The starting design is a 75-residue helical minibinder modelled against a DUF4913 domain-containing protein.

Target sequence: MKNPLWNQLPVEVRAHVDALVYKDHRLHAIKVIRDSFEKPPDLYKCLDLVAERYADLGQRFSRSPTAPLDVDTLTVKIRTLPTPPAAIEAVWDGDSEGWFVVLLAVTLEPRAEHHLATAQHGTDIRVFNGEVPPWPEAEEAGVVGQRLAERFNVPFHFASPEMPDDTAPRWWDDL

Starting design: MTKEELLDKVDDLMANHGRKLARDLRTLVEGLVDQGFSKETIIDWGVDMIKDSGEEVQEKFRELVDEYFKSQAEQ

Modelled complex:
């Protein structure tokens, strides 16, 4: 089913959006859509529409790799949390552009998770070549997460370091 | 579904929402700054994203509460 927002755009605007998608100018494509209405559509709806155009046109959204994780910087971040961590945890997450790993500080009272960092290596041609270690995001998160857990004398939990699985058991599922 | 299970799911809903919004907002602002968009655009789009995300979580929350009460009626 086509996105209803797309059907509201004039033909020349649709052509302009698709041209920007071919150039990987995602944000400018969104601007063109929003400028076509006196009252701009919700931003998430515009994001969804442009993502559908990428998919329909067989284009890949380029995403810059995250900076390497720094244990010292993350140590400081954990120390500024309102509650000491009960565990450090790595979890898989994903979107239409690929999988990534999130490092979390997990607390119990209150039960909460606190975002520490995201490890993402961008749109990754290595998957297509078959000769690269499968998930450097997971390796980096595992090494850094373990070091953080040691510094704070808490467990480190990463249920599926070998492959993406956003349904894997969480640390507090075993308590 | 018990009350305790419902409350845990509410906590998970809010944690997942906050993580997603923080990532999305950071990504949006970084992209807009890097590509030279005006201050007015960055504010306008960032505020809209925050508002739109609030509407999304409201709908997910309604669905969660509906699911709980449906499970009580079936038991």
């Amino acid at each position: 089913m086509k996105n209803p927002l797309w059907n509201q755009l004039p033909v020349e605007v649709r052509a302009h959006v698709d041209a920007l998608v071919y150039k990987d100018h995602r944000l400018h494509a969104i601007k063109v859509i929003r400028d076509s209405f006196e009252k701009p559509p919700d931003l998430y709806k515009c994001l969804d529409l442009v993502a559908e155009r990428y998919a329909d046109l067989g284009q890949r959204f380029s995403r810059s790799p995250t900076a390497p994780l720094d244990v010292d910087t993350l140590t400081v971040k954990i120390r500024t949390l309102p509650t000491p961590p009960a565990a450090i945890e790595a979890v898989w997450d994903g979107d239409s552009e690929g999988w990534f790993v999130v490092l979390l500080a997990v607390t119990l009272e209150p039960r909460a998770e606190h975002h520490l960092a995201t490890a993402q290596h961008g749109t990754d041609i290595r998957v297509f070549n078959g000769e690269v270690p499968p998930w450097p995001e997971a390796e980096e998160a595992g090494v850094v997460g373990q070091r953080l857990a040691e510094r704070f004398n808490v467990p480190f939990h990463f249920a599926s370091p070998e492959m993406p699985d956003d349904t894997a058991p969480r640390w507090w599922d075993d308590l | 579904m018990t009350k305790e299970e419902l409350l845990d799911k509410v906590d998970d809903l809010m944690a997942n929402h906050g993580r997603k919004l923080a990532r999305d907002l950071r990504t949006l602002v970084e992209g807009l700054v890097d590509q030279g968009f005006s201050k007015e655009t960055i504010i306008d789009w960032g505020v809209d994203m925050i508002k739109d995300s609030g509407e999304e979580v409201q709908e997910k929350f309604r669905e969660l509460v509906d699911e709980y009460f449906k499970s009580q009626a079936e038991q």

The binder's Leu28, Leu32, Phe37, Trp45 and Met49 cover a helical target patch that includes Leu27, Ile30, Leu43 and Tyr44. Salt bridges join binder Asp44 and Asp48 to target Arg34, and binder Asp8 and Asp12 to target Arg111, while binder Arg19 and Arg23 reach acidic residues on the target's strands.

All structures and effects on binding here are computed, so they are plausible estimates rather than measurements. Each step edits the parent, the best binder so far.

## Step 1

The R23H, L32K, D48N variant is predicted to perform worse than the parent, which stays. It cannot be placed reliably, so any explanation is inferred from the parent. Histidine may lose Arg23's salt bridge to target Asp93, and lysine brings charge beside the target's nonpolar Leu27.

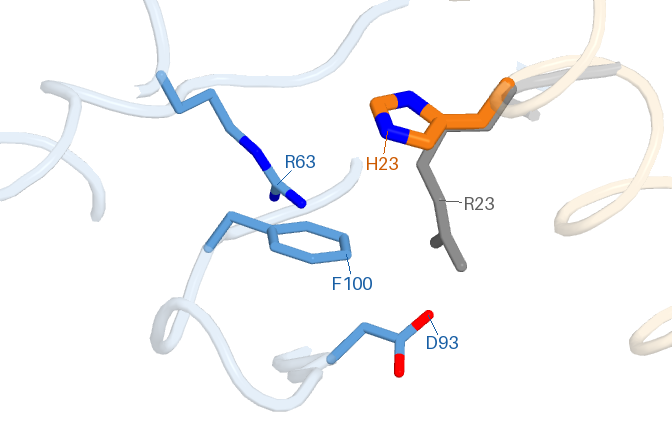
R23H overlaid on the parent pose, with the old side chain gray, the new one orange, and target Arg63, Asp93 and Phe100 blue. Each close-up shows one of several predicted models, with close polar atoms joined by dashes; a bond that most other predictions lack is treated as absent in the text.

## Step 2

The expected effect of D8N, I43E and D48N on affinity is beneficial, and this variant becomes the parent. Binder residue 48 trades its salt bridge with target Arg34 for hydrogen bonds to target Asp42 and the Leu43 backbone. A neutral amide plausibly suits that acidic neighbor, though no edit is isolated. Binder residue 8 loses its bridge to target Arg111, and 43 has no stable contact before or after.

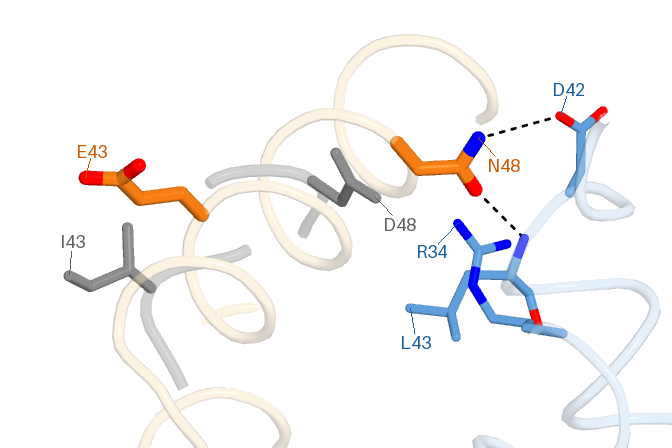
D48N and I43E, with target Arg34, Asp42 and Leu43.

## Step 3

Prediction places R23K, F37N and D52L far below the parent, without a dependable pose. D52L removes a like charge near target Asp42, but this may be outweighed by losing Phe37's packing against target Leu27, His28 and Lys31, or by disturbing Arg23's salt bridge, now with target Asp95.

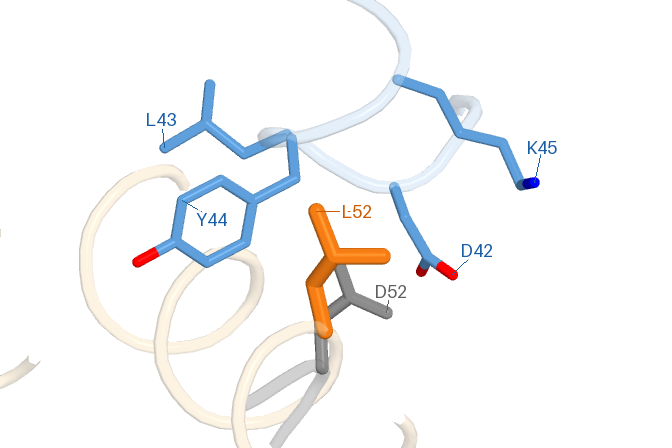
D52L overlaid on the parent pose, with target Asp42 and Tyr44.

## Step 4

The L32Y, W45Y, M49E variant is predicted to perform far worse than the parent, and its placement is uncertain. Glutamate would put charge where Met49 rests against target Leu43 and Tyr44, a likely cost, although either new tyrosine may contribute.

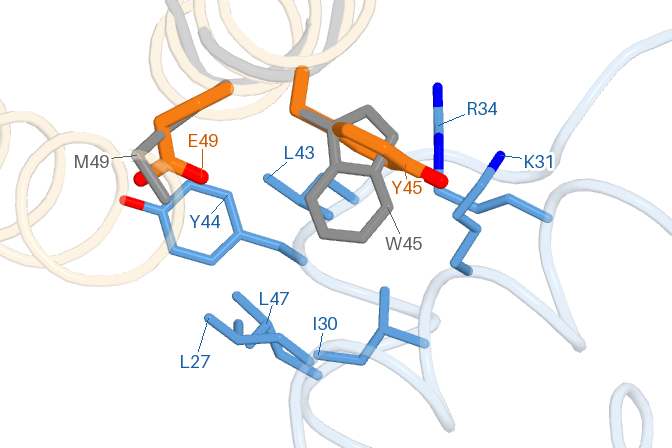
W45Y and M49E overlaid on the parent pose, with target Ile30, Leu43 and Tyr44.

## Step 5

The expected effect of D12I and W45M is strongly beneficial, and both are carried forward. Where the parent's Asp12 has no stable contact, Ile12 packs against target Leu81 and Pro82. Binder Met45 keeps the tryptophan's partners, target Ile30, Lys31, Arg34 and Leu43.

Elsewhere, binder Asp11 gains a salt bridge to target Lys77 and binder Leu21 meets target Tyr44, while binder Asn48 and Asp52 disengage from target Asp42. Added nonpolar burial may explain the gain, but the edits cannot be credited separately.

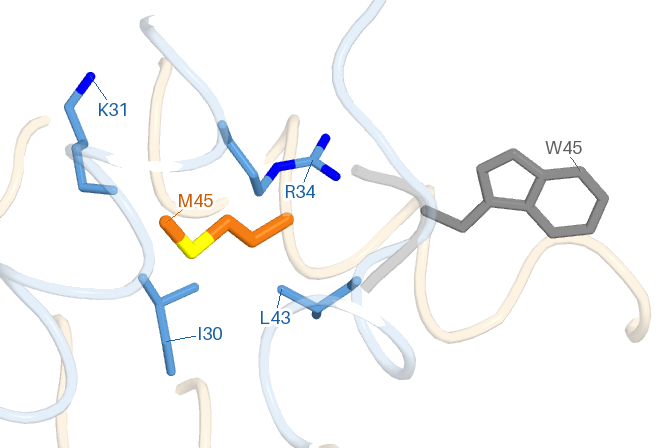
W45M, with the old binder overlaid on the new pose beside target Ile30, Lys31, Arg34 and Leu43.

## Step 6

Modelling puts D11T, A15Y and Q35L far below the parent, with no settled pose. Threonine cannot keep Asp11's salt bridge to target Lys77, and tyrosine may be too large for Ala15's place against target His114.

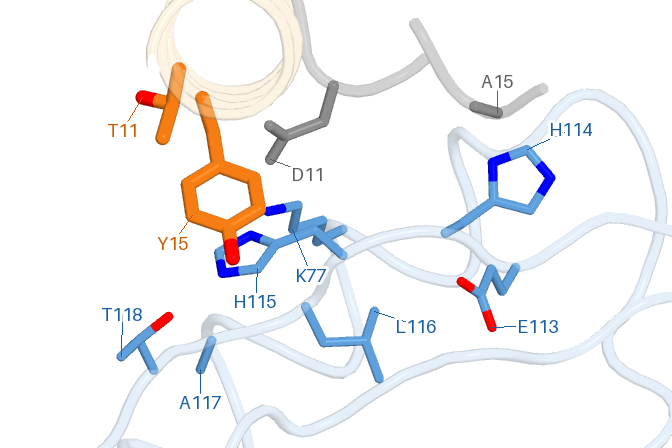
A15Y and D11T overlaid on the parent pose, with target Lys77, His114 and His115.

## Step 7

The E4R, R19P variant is predicted to fare far worse than the parent and lacks a reliable placement. Binder Glu4 has no lasting contact, so suspicion falls on proline, which would remove Arg19's salt bridge to target Glu113 and could distort the binder's second helix.

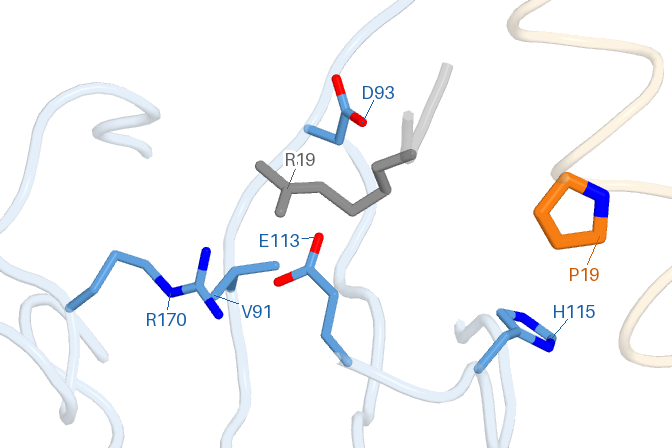
R19P overlaid on the parent pose, with target Val91 and Glu113.

## Step 8

The expected effect of D11N, R19K and F37N is strongly detrimental, and the pose is unresolved. The asparagines would forfeit the charge pairing with target Lys77 and the aromatic cover over target Leu27. Lysine keeps Arg19's charge but perhaps not its fit.

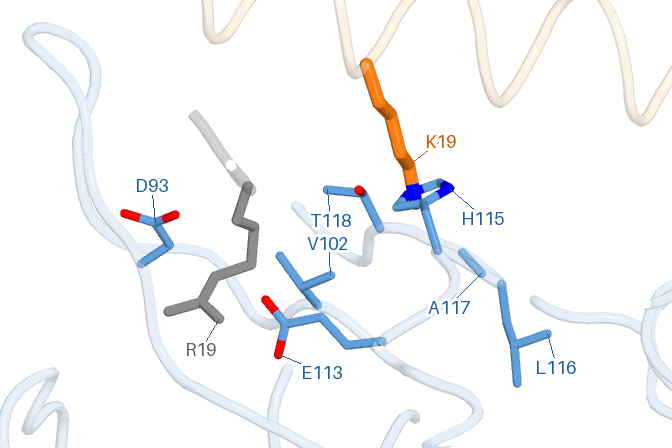
R19K overlaid on the parent pose, with target Asp93 and Glu113.

## Step 9

Prediction ranks A15L with L32F far below the parent, leaving the placement unclear. Binder Ala15 and Leu32 sit against target His114 and Leu27 respectively. Both edits stay nonpolar but add bulk, which suggests crowding at one site or both.

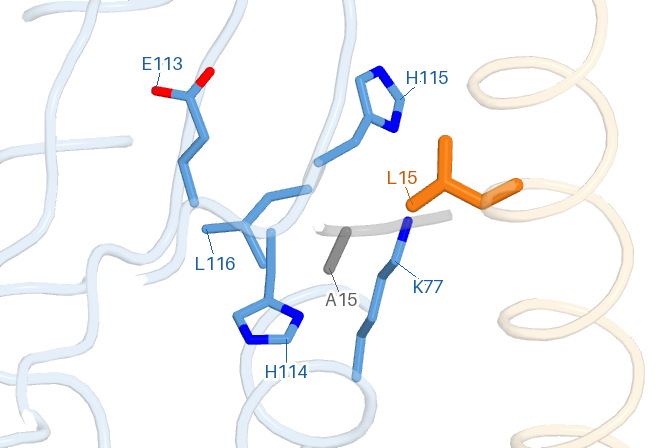
A15L overlaid on the parent pose, with target His114 and His115.

## Step 10

The R23L, N48F, K51R variant is predicted to perform far worse than the parent, with no trustworthy pose. Phenylalanine cannot reproduce Asn48's hydrogen bond to the target's Leu43 backbone. The other edits may disturb packing against target Phe100 and a salt bridge to target Asp42.

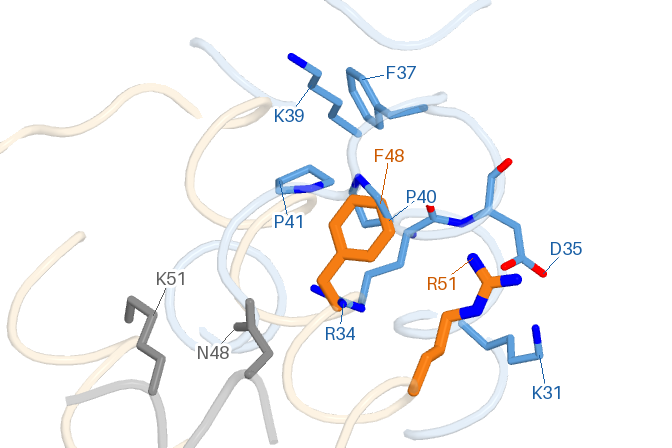
N48F and K51R overlaid on the parent pose, with target Arg34, Lys39 and Pro41.

## Step 11

The computed effect of D11T and T41D on affinity is strongly detrimental, and no clear pose emerges. The bridge to target Lys77 would again be lost. Aspartate might seem suited to Thr41's neighbor, target Lys31, but it does not rescue this pair.

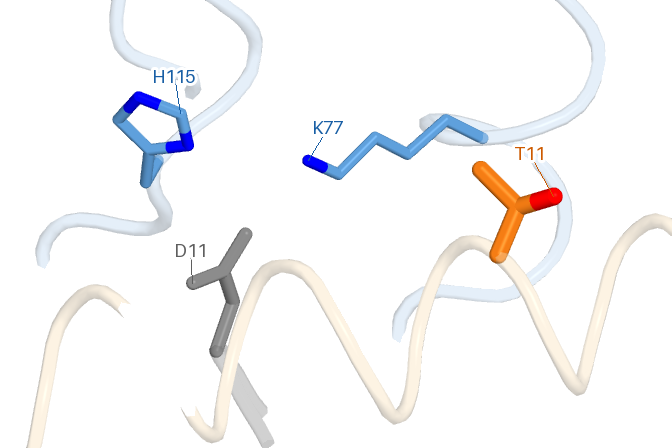
D11T overlaid on the parent pose, with target Lys77 and His115.

## Step 12

Modelling places R19K, R26L and L28V far below the parent, without a firm pose. R26L removes a like charge near target Lys77, but may cost packing against target His115. Lysine may also fit target Val91 and Glu113 less well than arginine does.

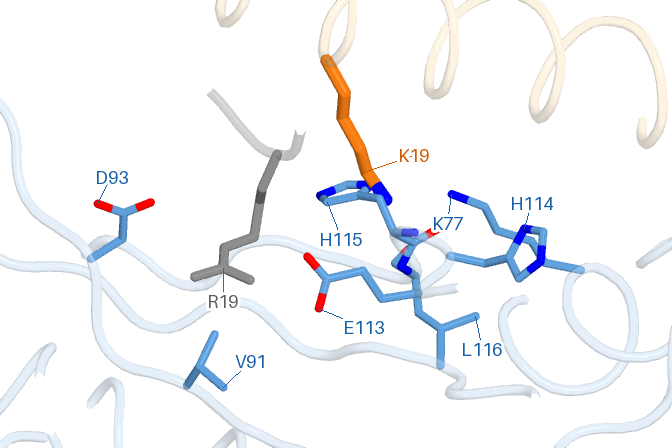
R19K overlaid on the parent pose, with target Val91 and Glu113.

## Step 13

The E4Q, M49Y variant is predicted to do far worse than the parent and cannot be positioned reliably. Since binder Glu4 has no stable partner, the likelier cause is a rigid ring replacing flexible Met49 against target Leu43 and Tyr44.

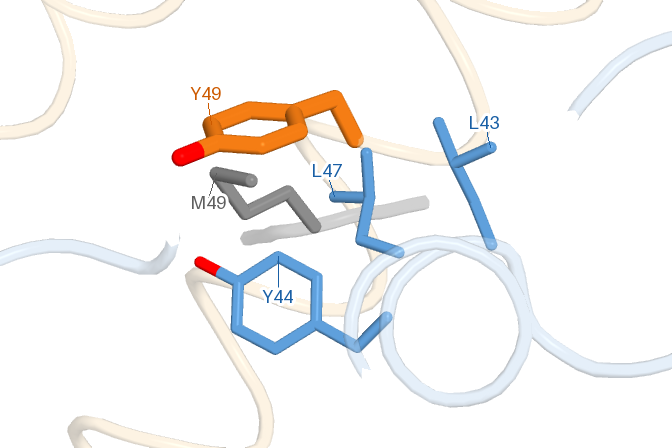
M49Y, with target Leu43, Tyr44 and Leu47.

## Step 14

The expected effect of E4H, I12T and N48V is strongly detrimental. The pose shifts, and binder residue 12 leaves target Leu81 and Pro82 for target Arg170 and Trp172. Binder Val48 touches target Leu43 without the former hydrogen bond, and binder Asp11 switches from target Lys77 to Arg111. New hydrogen bonds, including binder His4 to the target's Leu175 backbone, apparently do not compensate.

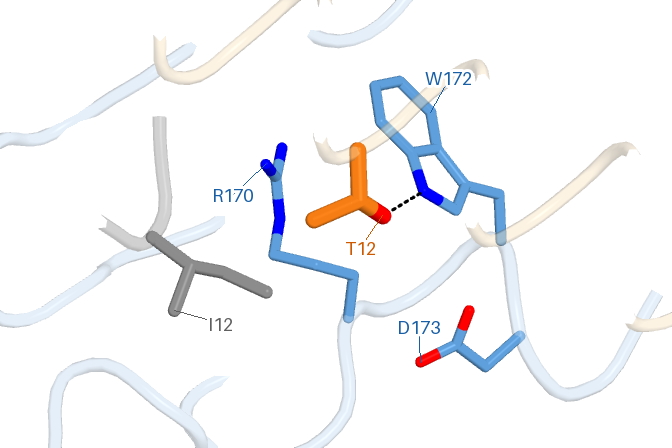
I12T, with the old binder overlaid on the new pose beside target Arg170, Trp172 and Asp173.

## Step 15

Prediction puts I12V with L32G far below the parent, and the pose is uncertain. Valine offers less surface to target Leu81 and Pro82, while glycine removes the side chain facing target Leu27 and may loosen the binder's helix.

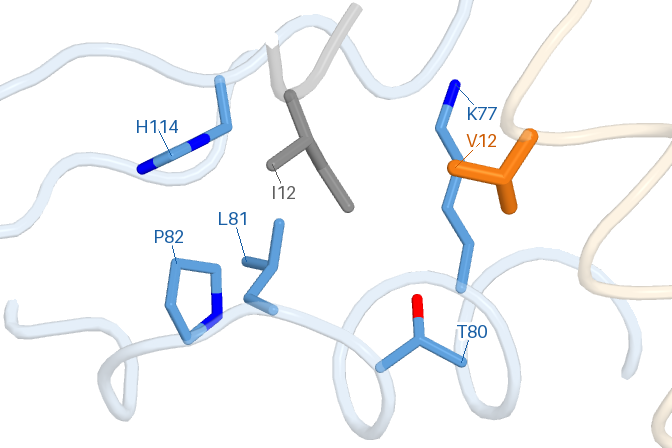
I12V overlaid on the parent pose, with target Leu81 and Pro82.

## Step 16

The R19I, D24V variant is predicted to perform far worse than the parent, with no dependable placement. The probable reason is that nonpolar side chains can form neither Arg19's salt bridge to target Glu113 nor Asp24's hydrogen bond to target Tyr44.

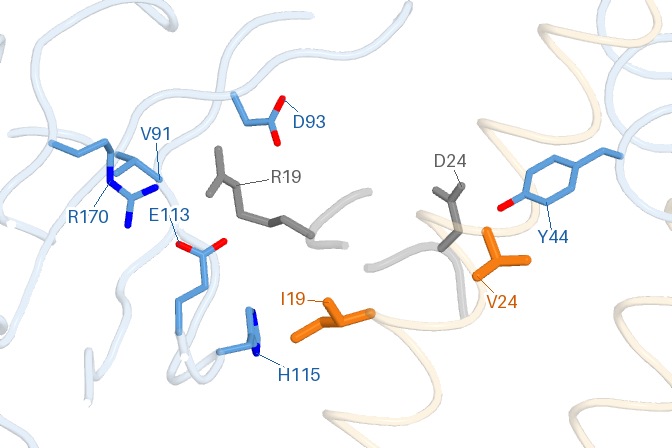
R19I and D24V overlaid on the parent pose, with target Tyr44, Val91 and Glu113.

## What the predictions favor

The best design comes from step 5, carries D8N, D12I, I43E, W45M and D48N, and is predicted to bind far better than the start, with a confidently modelled interface.

Final design: MTKEELLNKVDILMANHGRKLARDLRTLVEGLVDQGFSKETIEDMGVNMIKDSGEEVQEKFRELVDEYFKSQAEQ

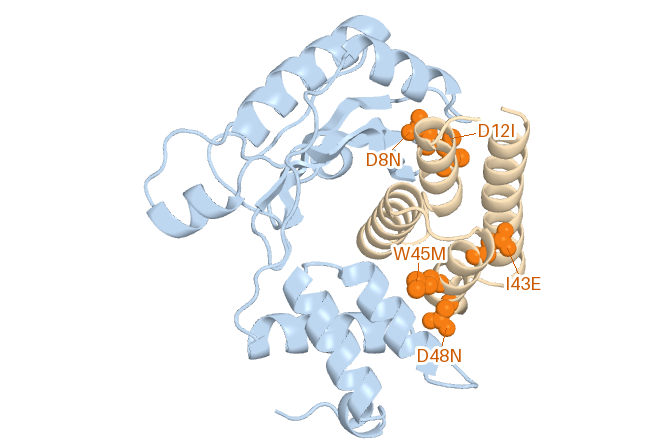
The final complex, with the target pale blue, the binder pale orange, and side chains that differ from the start as orange spheres.

The predictions favor moderately sized nonpolar side chains on the binder: Ile12 against target Leu81 and Pro82, Leu32 against target Leu27, and Met45 and Met49 around target Leu43. The binder's aromatic Phe37 and small Ala15 add to the packing.

Around these they favor matched polar groups. Binder Asp11, Arg19, Asp44 and Lys51 pair with target Lys77, Glu113, Arg34 and Asp42 respectively, while binder Asp24 and Asn48 hydrogen-bond to target Tyr44 and the Leu43 backbone.

Every step combines edits, so preferences at single positions remain inferences. On the binder, the predictions argue against neutralizing Asp11, replacing Arg19 even with lysine, enlarging Ala15, shrinking Ile12 or Phe37, changing the size or charge of Leu32, making position 48 nonpolar, or putting a charge or ring at 49.